# Mutating a helical minibinder against a Lachnospiraceae DUF1273 protein

An exposed valine sat at the middle of the site, on a helix of the target, a DUF1273 family protein from Lachnospiraceae. Isoleucines, tyrosines and arginines shared that helix, with an acidic patch and several loops nearby. The binder was a 69-residue minibinder of three helices. All structures and binding effects here were computed rather than measured, and may be mistaken.

Target sequence: MKMCVTGHRPNKLYGYDLTDDRWIALKEDFKQILIENKCDEAITGMALGVDTIFAYAVLELKEDGHDIKLHCAVPCRNFSGKWNIYDRVKYRNIISLADTVKLVSDEEYKPYLMQKRNEYMVDHSDKVIAVWDGSKSGTKNCIDYAKKVGKDIIFVQP

Starting binder sequence: NEREEFERDIYFDEPNTPEFKRVMQQAVELVLQLQRLRRRMGDPAVRRLFRRLNREYRALMAELRRMRQ

Co-folded model of the target and the binder:
Amino acid sequence: MKMCVTGHRPNKLYGYDLTDDRWIALKEDFKQILIENKCDEAITGMALGVDTIFAYAVLELKEDGHDIKLHCAVPCRNFSGKWNIYDRVKYRNIISLADTVKLVSDEEYKPYLMQKRNEYMVDHSDKVIAVWDGSKSGTKNCIDYAKKVGKDIIFVQP
Amino acid sequence: NEREEFERDIYFDEPNTPEFKRVMQQAVELVLQLQRLRRRMGDPAVRRLFRRLNREYRALMAELRRMRQ
């Protein structure tokens, strides 16, 4: 079972402090969903917020002895370039611990490259986990693509 | 080396100095240790170690911040 995640950036959810109890609860929810669906490969888009928490959920399952692989789908060159140093260190930590990493587009940031990364993740997954508040967003765009290509979606209420 | 080439492509705006790379690697290793300790904070000895390593981590972050200026 291959699964990817889509969800909001920190400013639309619980903020930038990943030790917030709401982020921790979401991480535990991801771990439960991954176990229940017998996921053996999990795909993150490496964005701040949901993507980062999902990556840490997978890494914790790996450390606990679950047979699960982490695949990182990086949308473009210098994706973390404007991030503060704390977020950059976490980004590097996740990349160093991942089983595989893919640079989806070998070019500098353009808005449409985020959707190309989303489509890559959905295409390589059997199911999509969506953390979505119902708003128009990159998350909605990923959900719409998943529906278009016939992938099952597990909705997680923020 | 594919991993090294890939990392150059996704981190190309970082200082390309031995000092920055060394401090960044130390910070990444400390983040890993802090994450593992955070899961066991019920133990007072673990809390003490966490506080000490977290101070070291913050010092490394300040150093990295200076180097990026």
């Amino acid at each position: 079972m291959k699964m990817c995640v889509t969800g909001h950036r920190p400013n639309k959810l619980y903020g930038y402090d990943l030790t917030d109890d709401r982020w921790i609860a979401l991480k535990e929810d991801f771990k439960q969903i991954l176990i229940e669906n017998k996921c053996d490969e999990a795909i993150t888009g490496m964005a701040l917020g949901v993507d980062t928490i999902f990556a840490y959920a997978v890494l914790e399952l790996k450390e606990d002895g679950h047979d699960i692989k982490l695949h990182c789908a990086v949308p473009c060159r210098n994706f973390s370039g404007k991030w503060n140093i704390y977020d950059r260190v976490k980004y590097r930590n996740i990349i160093s611990l991942a089983d595989t990493v893919k640079l989806v587009s070998d070019e500098e940031y353009k808005p449409y490259l985020m959707q190309k990364r989303n489509e890559y993740m959905v295409d390589h997954s059997d199911k999509v986990i969506a953390v979505w508040d119902g708003s128009k967003s990159g998350t909605k765009n990923c959900i719409d693509y998943a529906k278009k290509v016939g992938k099952d979606i597990i909705f997680v209420q923020p | 080396n594919e991993r090294e080439e890939f990392e150059r492509d996704i981190y190309f705006d970082e200082p390309n100095t031995p000092e920055f790379k060394r401090v960044m690697q130390q910070a990444v290793e400390l983040v890993l240790q802090l994450q593992r300790l955070r899961r066991r904070m019920g133990d007072p000895a673990v809390r003490r170690l966490f506080r000490r390593l977290n101070r070291e981590y913050r010092a490394l972050m300040a150093e990295l911040r200076r180097m990026r200026q």

Each design was made from the working design, meaning the best one so far.

## Design 1: Asp9Lys

Asp9, in the binder's first helix, lay near the like-charged target Asp106. With Asp9Lys in place, the target was predicted to be engaged better than by the starting design. The lysine formed a salt bridge with Asp106 and touched target Leu103. Turning repulsion into attraction probably outweighed its closeness to the positive target Arg77. This became the working design.

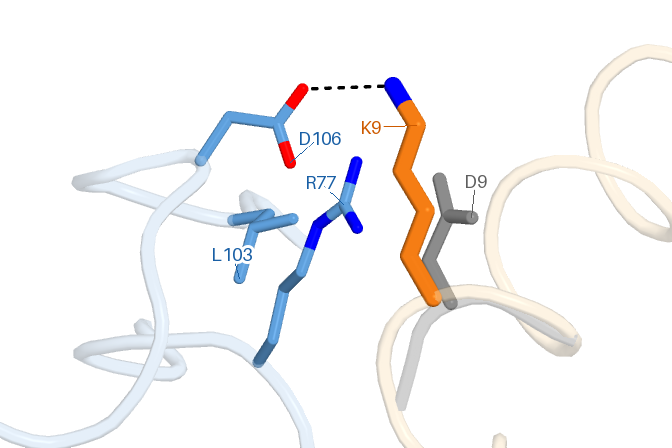
Asp9Lys beside target Arg77, Leu103 and Asp106, with the old side chain gray, the new one orange and target residues blue. The close-ups each come from a single predicted structure, whose polar contacts are dashed; the description keeps to bonds found in a majority of the models.

## Design 2: Met24Trp

Met24, in the binder's second helix, rested against target Val89 and Arg92. The Met24Trp variant was predicted to bind far worse. No reliable pose emerged, so its contacts could not be read. A rigid indole may simply not have fitted where the slender, flexible methionine did. Met24 stayed.

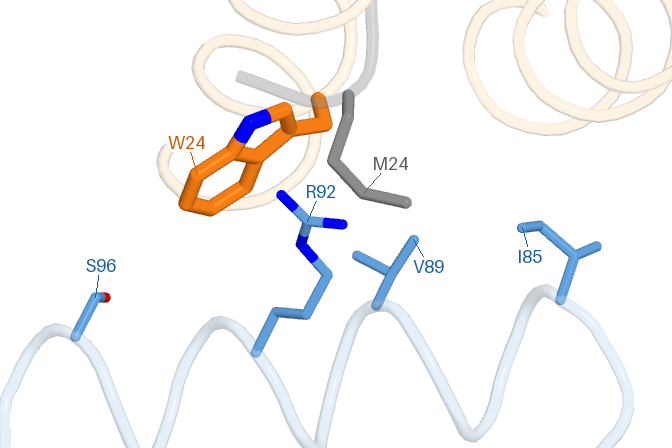
Met24Trp with target Ile85, Val89, Arg92 and Ser96.

## Design 3: Arg58Glu

Arg58, in the binder's third helix, only grazed target Tyr86. Carrying Arg58Glu, the binder formed a stronger modelled interaction than the working design did. The glutamate lay against Tyr86 and hydrogen-bonded to it, although binder Arg3 and Asp13 lost hydrogen bonds elsewhere. A carboxylate is a good acceptor for a tyrosine hydroxyl, which may explain the gain. Glu58 was carried forward.

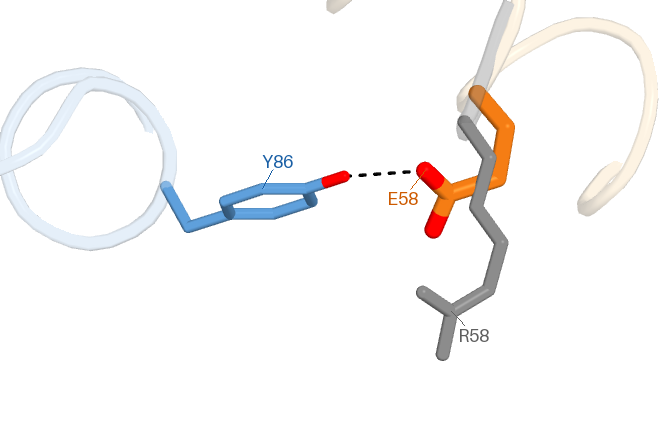
Arg58Glu beside target Tyr86.

## Design 4: Arg39Glu

Arg39, in the binder's second helix, made salt bridges to target Glu60 and Asp64, with target Lys31 close by. With Arg39Glu in place, predicted engagement was worse than for the working design. The glutamate paired with target Lys27 but sat near target Glu28 and Glu60, and binder Val31 and Arg36 lost contacts. This mostly acidic patch probably repelled another negative charge. Arg39 was retained.

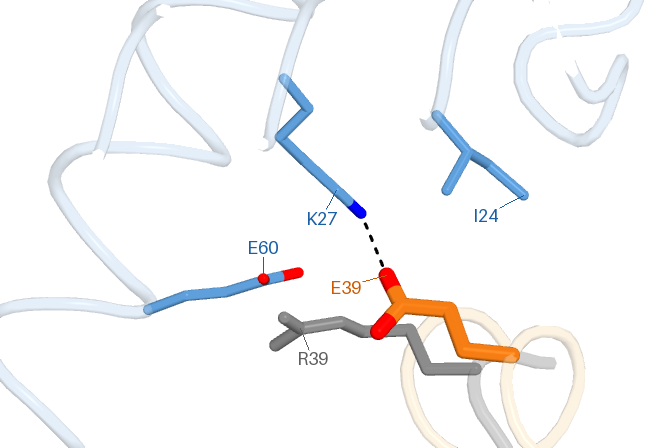
Arg39Glu with target Ile24, Lys27 and Glu60, the old binder superimposed on the new pose.

## Design 5: Phe12Gly

Phe12, in the loop after the binder's first helix, leaned on target Asn78. For the Phe12Gly variant, the prediction was better binding. Glycine only brushed target Asn78 and Arg88, and binder Asp13 lost its salt bridge to Arg88. However, binder Ile10 now reached target Val74 and Tyr91, its backbone hydrogen-bonding to the latter. A more pliable loop may have let Ile10 settle in. Gly12 joined the working design.

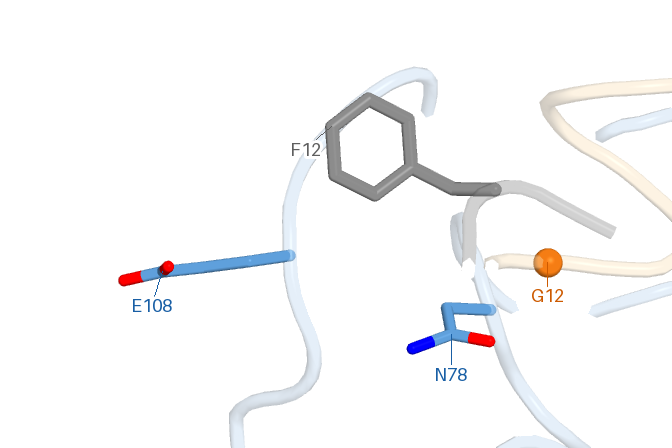
Phe12Gly with target Asn78 and Glu108.

## Design 6: Gly12Gln

Gly12 of the binder loop had only glancing contact with target Asn78 and Arg88. Carrying Gly12Gln, the binder roughly matched the working design in predicted strength. The glutamine hydrogen-bonded to target Glu108 and, through its backbone, to Asn78, while binder Ile10 let go of target Val74 and Tyr91. Gains and losses seemed to cancel, and glycine stayed.

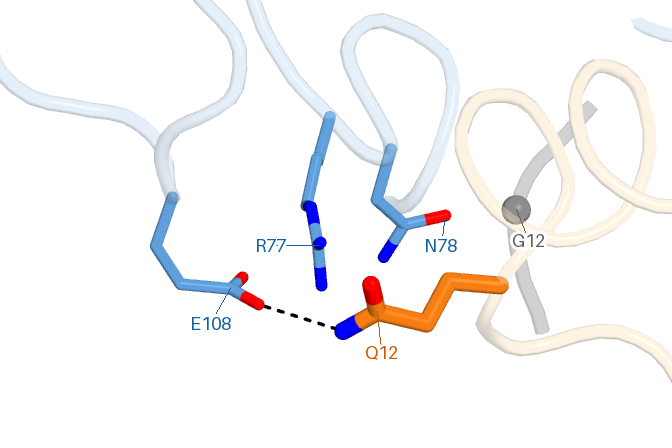
Gly12Gln with target Arg77, Asn78 and Glu108.

## Design 7: Arg65Ala

Arg65, in the binder's third helix, hydrogen-bonded to target Tyr86. With Arg65Ala in place, the target was expected to be engaged about as well as before. Alanine made no lasting contact, suggesting that the bond had been worth little, as is common where water competes for polar groups. The mutation was not kept.

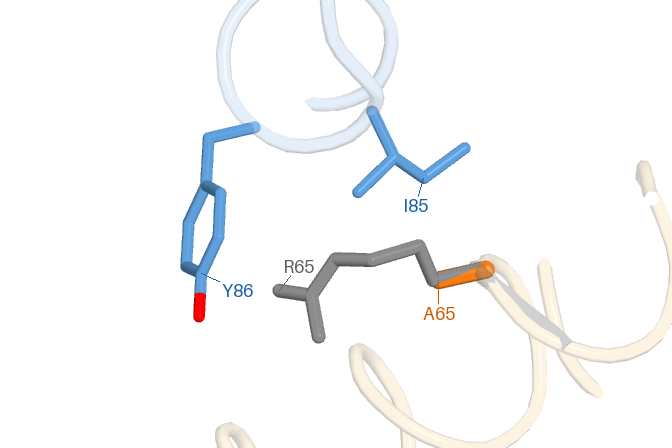
Arg65Ala near target Ile85 and Tyr86.

## Design 8: Arg38Ala

Arg38, in the binder's second helix, touched Thr19 in a target loop. The Arg38Ala variant came out about the same in computed binding. Alanine did not hold that contact, while binder Gln35 gained a hydrogen bond to target Asn93 and binder Tyr57 met target Val89. The Thr19 contact appeared either minor or easily offset. Arg38 remained.

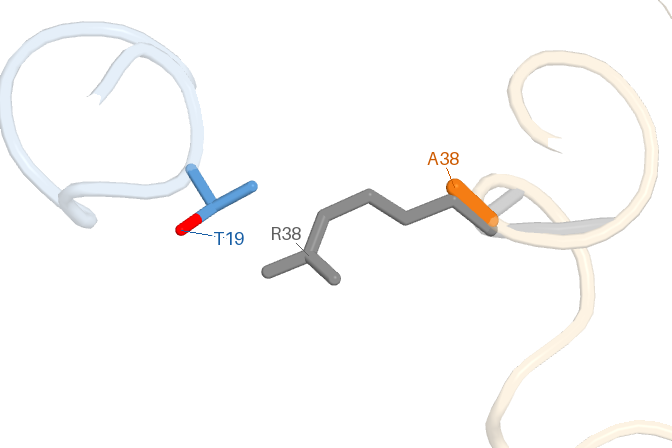
Arg38Ala near target Thr19.

## Design 9: Asp13Asn

Asp13, in the binder loop, hydrogen-bonded through its backbone to target Asn78. Carrying Asp13Asn, the binder formed a predicted interaction on a par with the working design's. Asparagine kept the same bond, and since that used the main chain, the side chain's charge probably mattered little. The working design was unchanged.

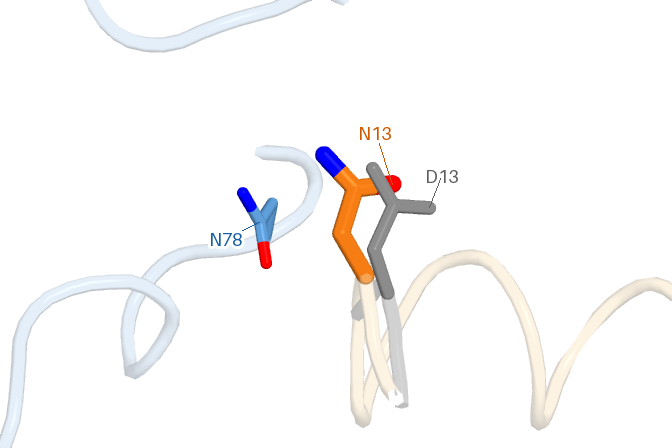
Asp13Asn beside target Asn78.

## Design 10: Lys9Arg

Lys9, in the binder's first helix, touched target Arg77 and Leu103, salt-bridged to target Asp106 and shared a main-chain hydrogen bond with target Asn78. With Lys9Arg in place, modelled engagement was worse. Arginine kept the bridge, the bond and the Leu103 contact, but was now merely a like charge near Arg77, and binder Ile10 lost its hydrogen bond to target Tyr91. The broader guanidinium group may have fitted less well despite its identical charge. Lys9 stayed.

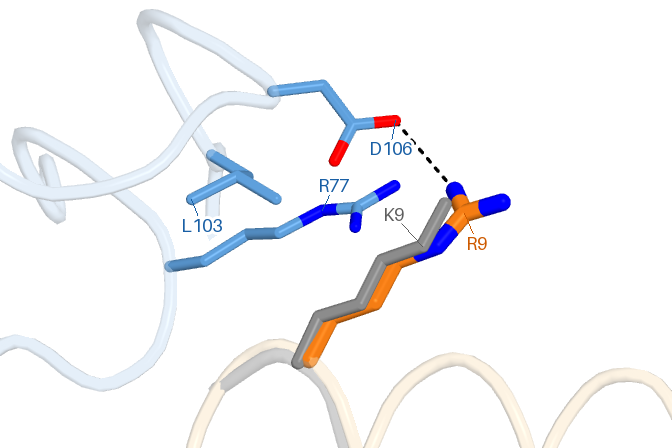
Lys9Arg with target Arg77, Leu103 and Asp106.

## Design 11: Val28Thr

Val28, in the binder's second helix, sat against target Arg92 and Asn93. The prediction for the Val28Thr variant was far worse binding. Threonine touched only Asn93, and binder Arg39 lost a salt bridge to target Glu63. Threonine has nearly the shape of valine, so the likely cost was taking a hydroxyl out of water to replace a methyl, though the contacts alone hardly explained so large a drop. Val28 was retained.

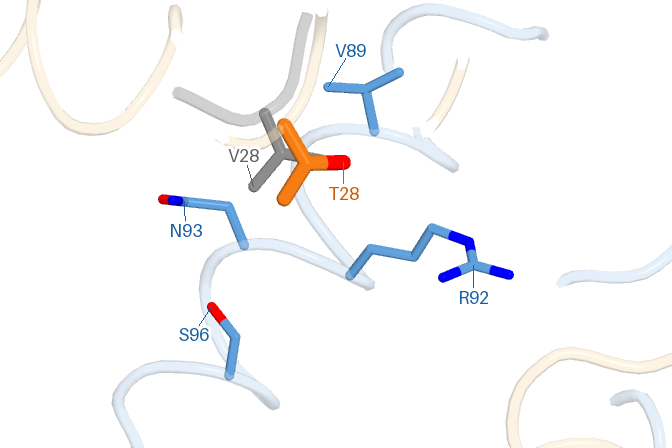
Val28Thr with target Val89, Arg92, Asn93 and Ser96.

## Design 12: Phe20Tyr/Met61Ile

Phe20, in the binder's second helix, had no persistent target contact, while Met61, in its third, touched target Ile85, Tyr86 and Val89. Carrying Phe20Tyr/Met61Ile, the binder formed a stronger predicted interaction than the working design did. Tyr20 skimmed Ile85, and Ile61 kept Ile85 and Tyr86. Binder Tyr57 picked up Val89, and binder Arg65 lost its bond to Tyr86. The hydrophobic patch may have fitted together more snugly, but neither mutation could be credited alone. Both were carried forward.

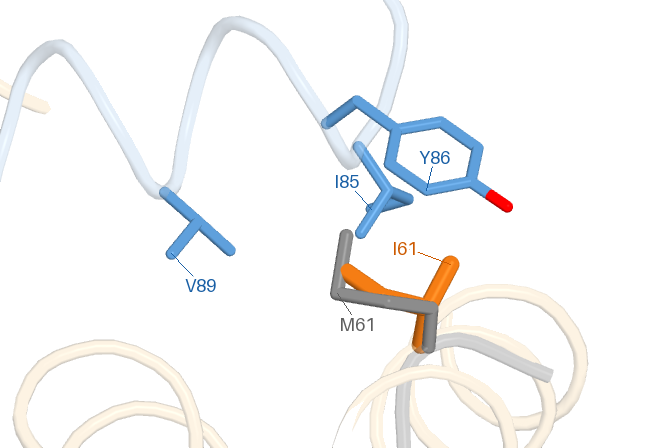
Met61Ile with target Ile85, Tyr86 and Val89.

## Design 13: Leu32Gly

Leu32, in the binder's second helix, contacted target Leu97. With Leu32Gly in place, the target was predicted to be engaged better. Glycine scarcely reached target Asn93, but the backbone of binder Val28 now hydrogen-bonded to that residue. Binder Arg65 replaced Arg68 against target Ile85, and binder Gln35 lost its hydrogen bond to target Tyr56. Glycine usually destabilizes a helix, yet removing bulk here may have allowed a closer approach. Gly32 entered the working design.

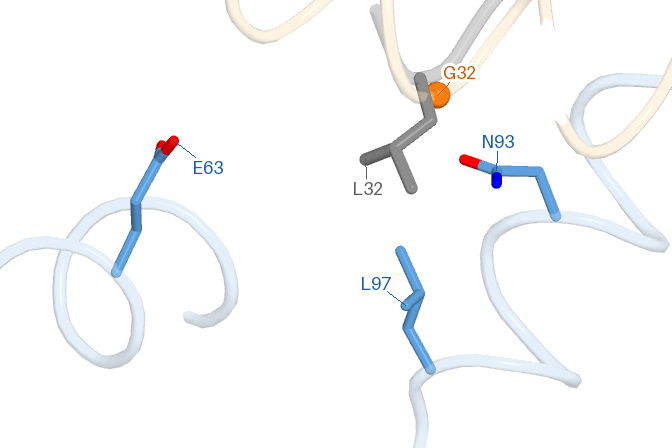
Leu32Gly with target Glu63, Asn93 and Leu97.

## Design 14: Arg68Trp

Arg68, at the end of the binder's third helix, lay against the like-charged target Arg88. The Arg68Trp variant was computed to bind about the same. Tryptophan removed the repulsion and touched target Ile85 and Arg88, and the binder loop gained contacts with target Asn78. Binder Ile10 and Arg65 lost contacts, which perhaps offset those gains. Arg68 stayed.

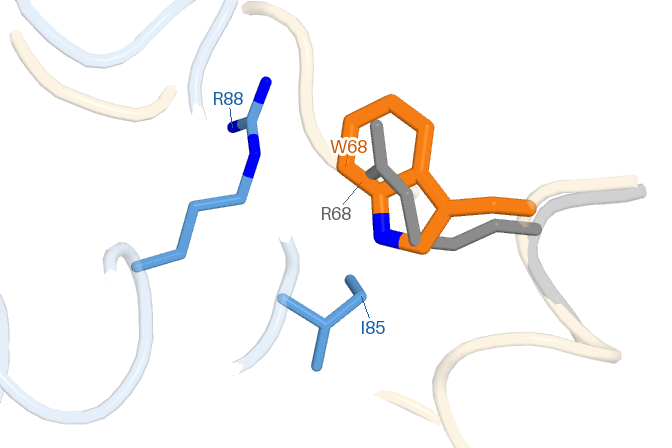
Arg68Trp beside target Ile85 and Arg88.

## Design 15: Arg65Gln

Arg65, in the binder's third helix, now rested on target Ile85. Carrying Arg65Gln, the binder about equalled the working design in modelled strength. Glutamine touched Ile85 too, presumably because its methylene groups served as well as arginine's. It was not adopted.

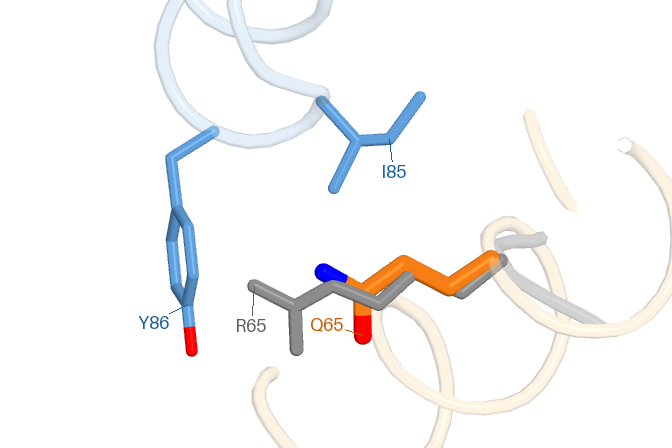
Arg65Gln near target Ile85 and Tyr86.

## Design 16: Ile61Lys

Ile61, in the binder's third helix, pressed against target Ile85 and Tyr86. With Ile61Lys in place, the target was expected to be engaged less well than by the working design. Lysine still reached both, but binder Glu58 lost its contact and hydrogen bond with Tyr86. A charge probably suited this nonpolar patch poorly, and may have drawn Glu58 away. Ile61 remained.

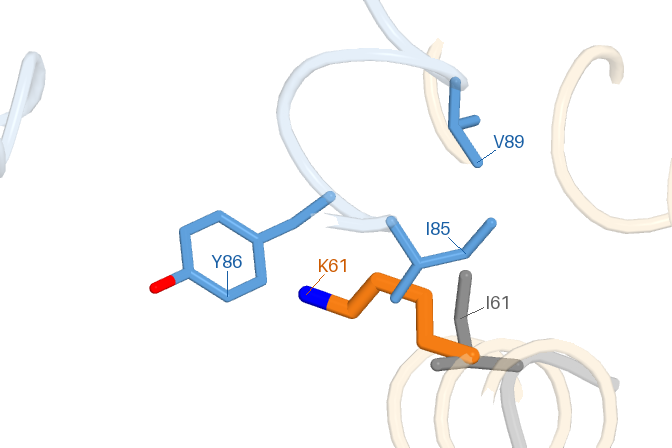
Ile61Lys with target Ile85, Tyr86 and Val89.

## Design 17: Tyr11Asp/Leu64Phe

Tyr11, in the binder's first helix, lay across target Tyr91, Arg92 and Ile95, its backbone hydrogen-bonded to target Arg88. Binder Leu64, in the third helix, touched target Ile85. The Tyr11Asp/Leu64Phe variant was predicted to bind worse. Asp11 made only a salt bridge to Arg92, Phe64 still met Ile85, and binder Ile10 lost much of its contact. Losing the tyrosine ring seemed the likelier cause, though the mutations were not tested separately. Neither was kept.

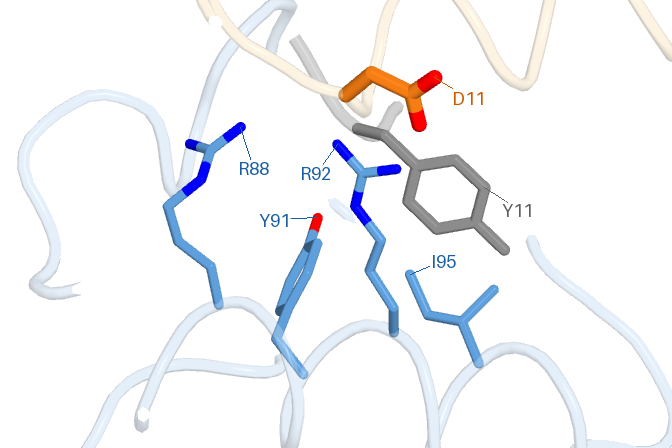
Tyr11Asp with target Arg88, Tyr91, Arg92 and Ile95.

## Design 18: Glu58Tyr/Arg65Lys

In the binder's third helix, Glu58 hydrogen-bonded to target Tyr86 and Arg65 touched target Ile85. Carrying Glu58Tyr/Arg65Lys, the binder formed a predicted interaction about as strong as the working design's. Tyr58 lay against Tyr86 without the hydrogen bond, binder Tyr57 lost touch with that ring, and Lys65 kept Ile85. Aromatic contact may have substituted for the polar bond, although the two effects could not be separated. The working design stood.

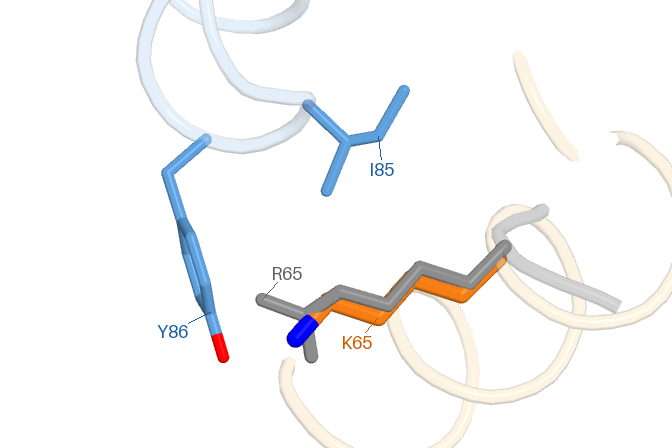
Arg65Lys near target Ile85 and Tyr86.

## The final design

The best of the series was design 13, carrying Asp9Lys/Phe12Gly/Phe20Tyr/Leu32Gly/Arg58Glu/Met61Ile. It was predicted to bind far better than the start, and its interface was modelled with confidence.

Final binder sequence: NEREEFERKIYGDEPNTPEYKRVMQQAVELVGQLQRLRRRMGDPAVRRLFRRLNREYEALIAELRRMRQ

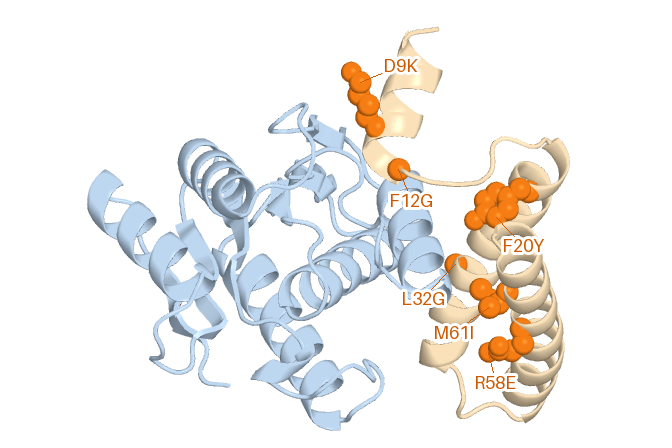
The final complex, with the target pale blue, the binder pale orange and side chains that differ from the start as orange spheres.

## What this target wanted from a binder

The predictions favored nonpolar cover along the target helix from Ile85 to Ile95. Binder Met24, Ala27, Val28 and Val31 covered target Val89, Arg92 and Asn93, while binder Tyr57, Ile61 and Leu64 gathered around target Ile85 and Tyr86. Binder Ile10 and the aromatic Tyr11 met target Tyr91. The changes most clearly to avoid were tryptophan's bulk at binder position 24 and threonine's hydroxyl at 28. Lysine at 61 was also disfavored, as was probably aspartate at 11.

Around that core, the predictions favored complementary polar groups: lysine rather than aspartate or arginine at binder position 9, facing target Asp106, and arginine rather than glutamate at 39, facing target Glu60, Glu63 and Asp64. Binder position 58 did best with a side chain that engaged target Tyr86, either glutamate or possibly tyrosine.

Glycine was preferred to the original large side chains at binder positions 12 and 32, apparently by helping neighbors settle, although glutamine served about as well at 12. The substitutions tried at binder positions 13, 38, 65 and 68 left predicted binding about the same, making these the most forgiving places to vary.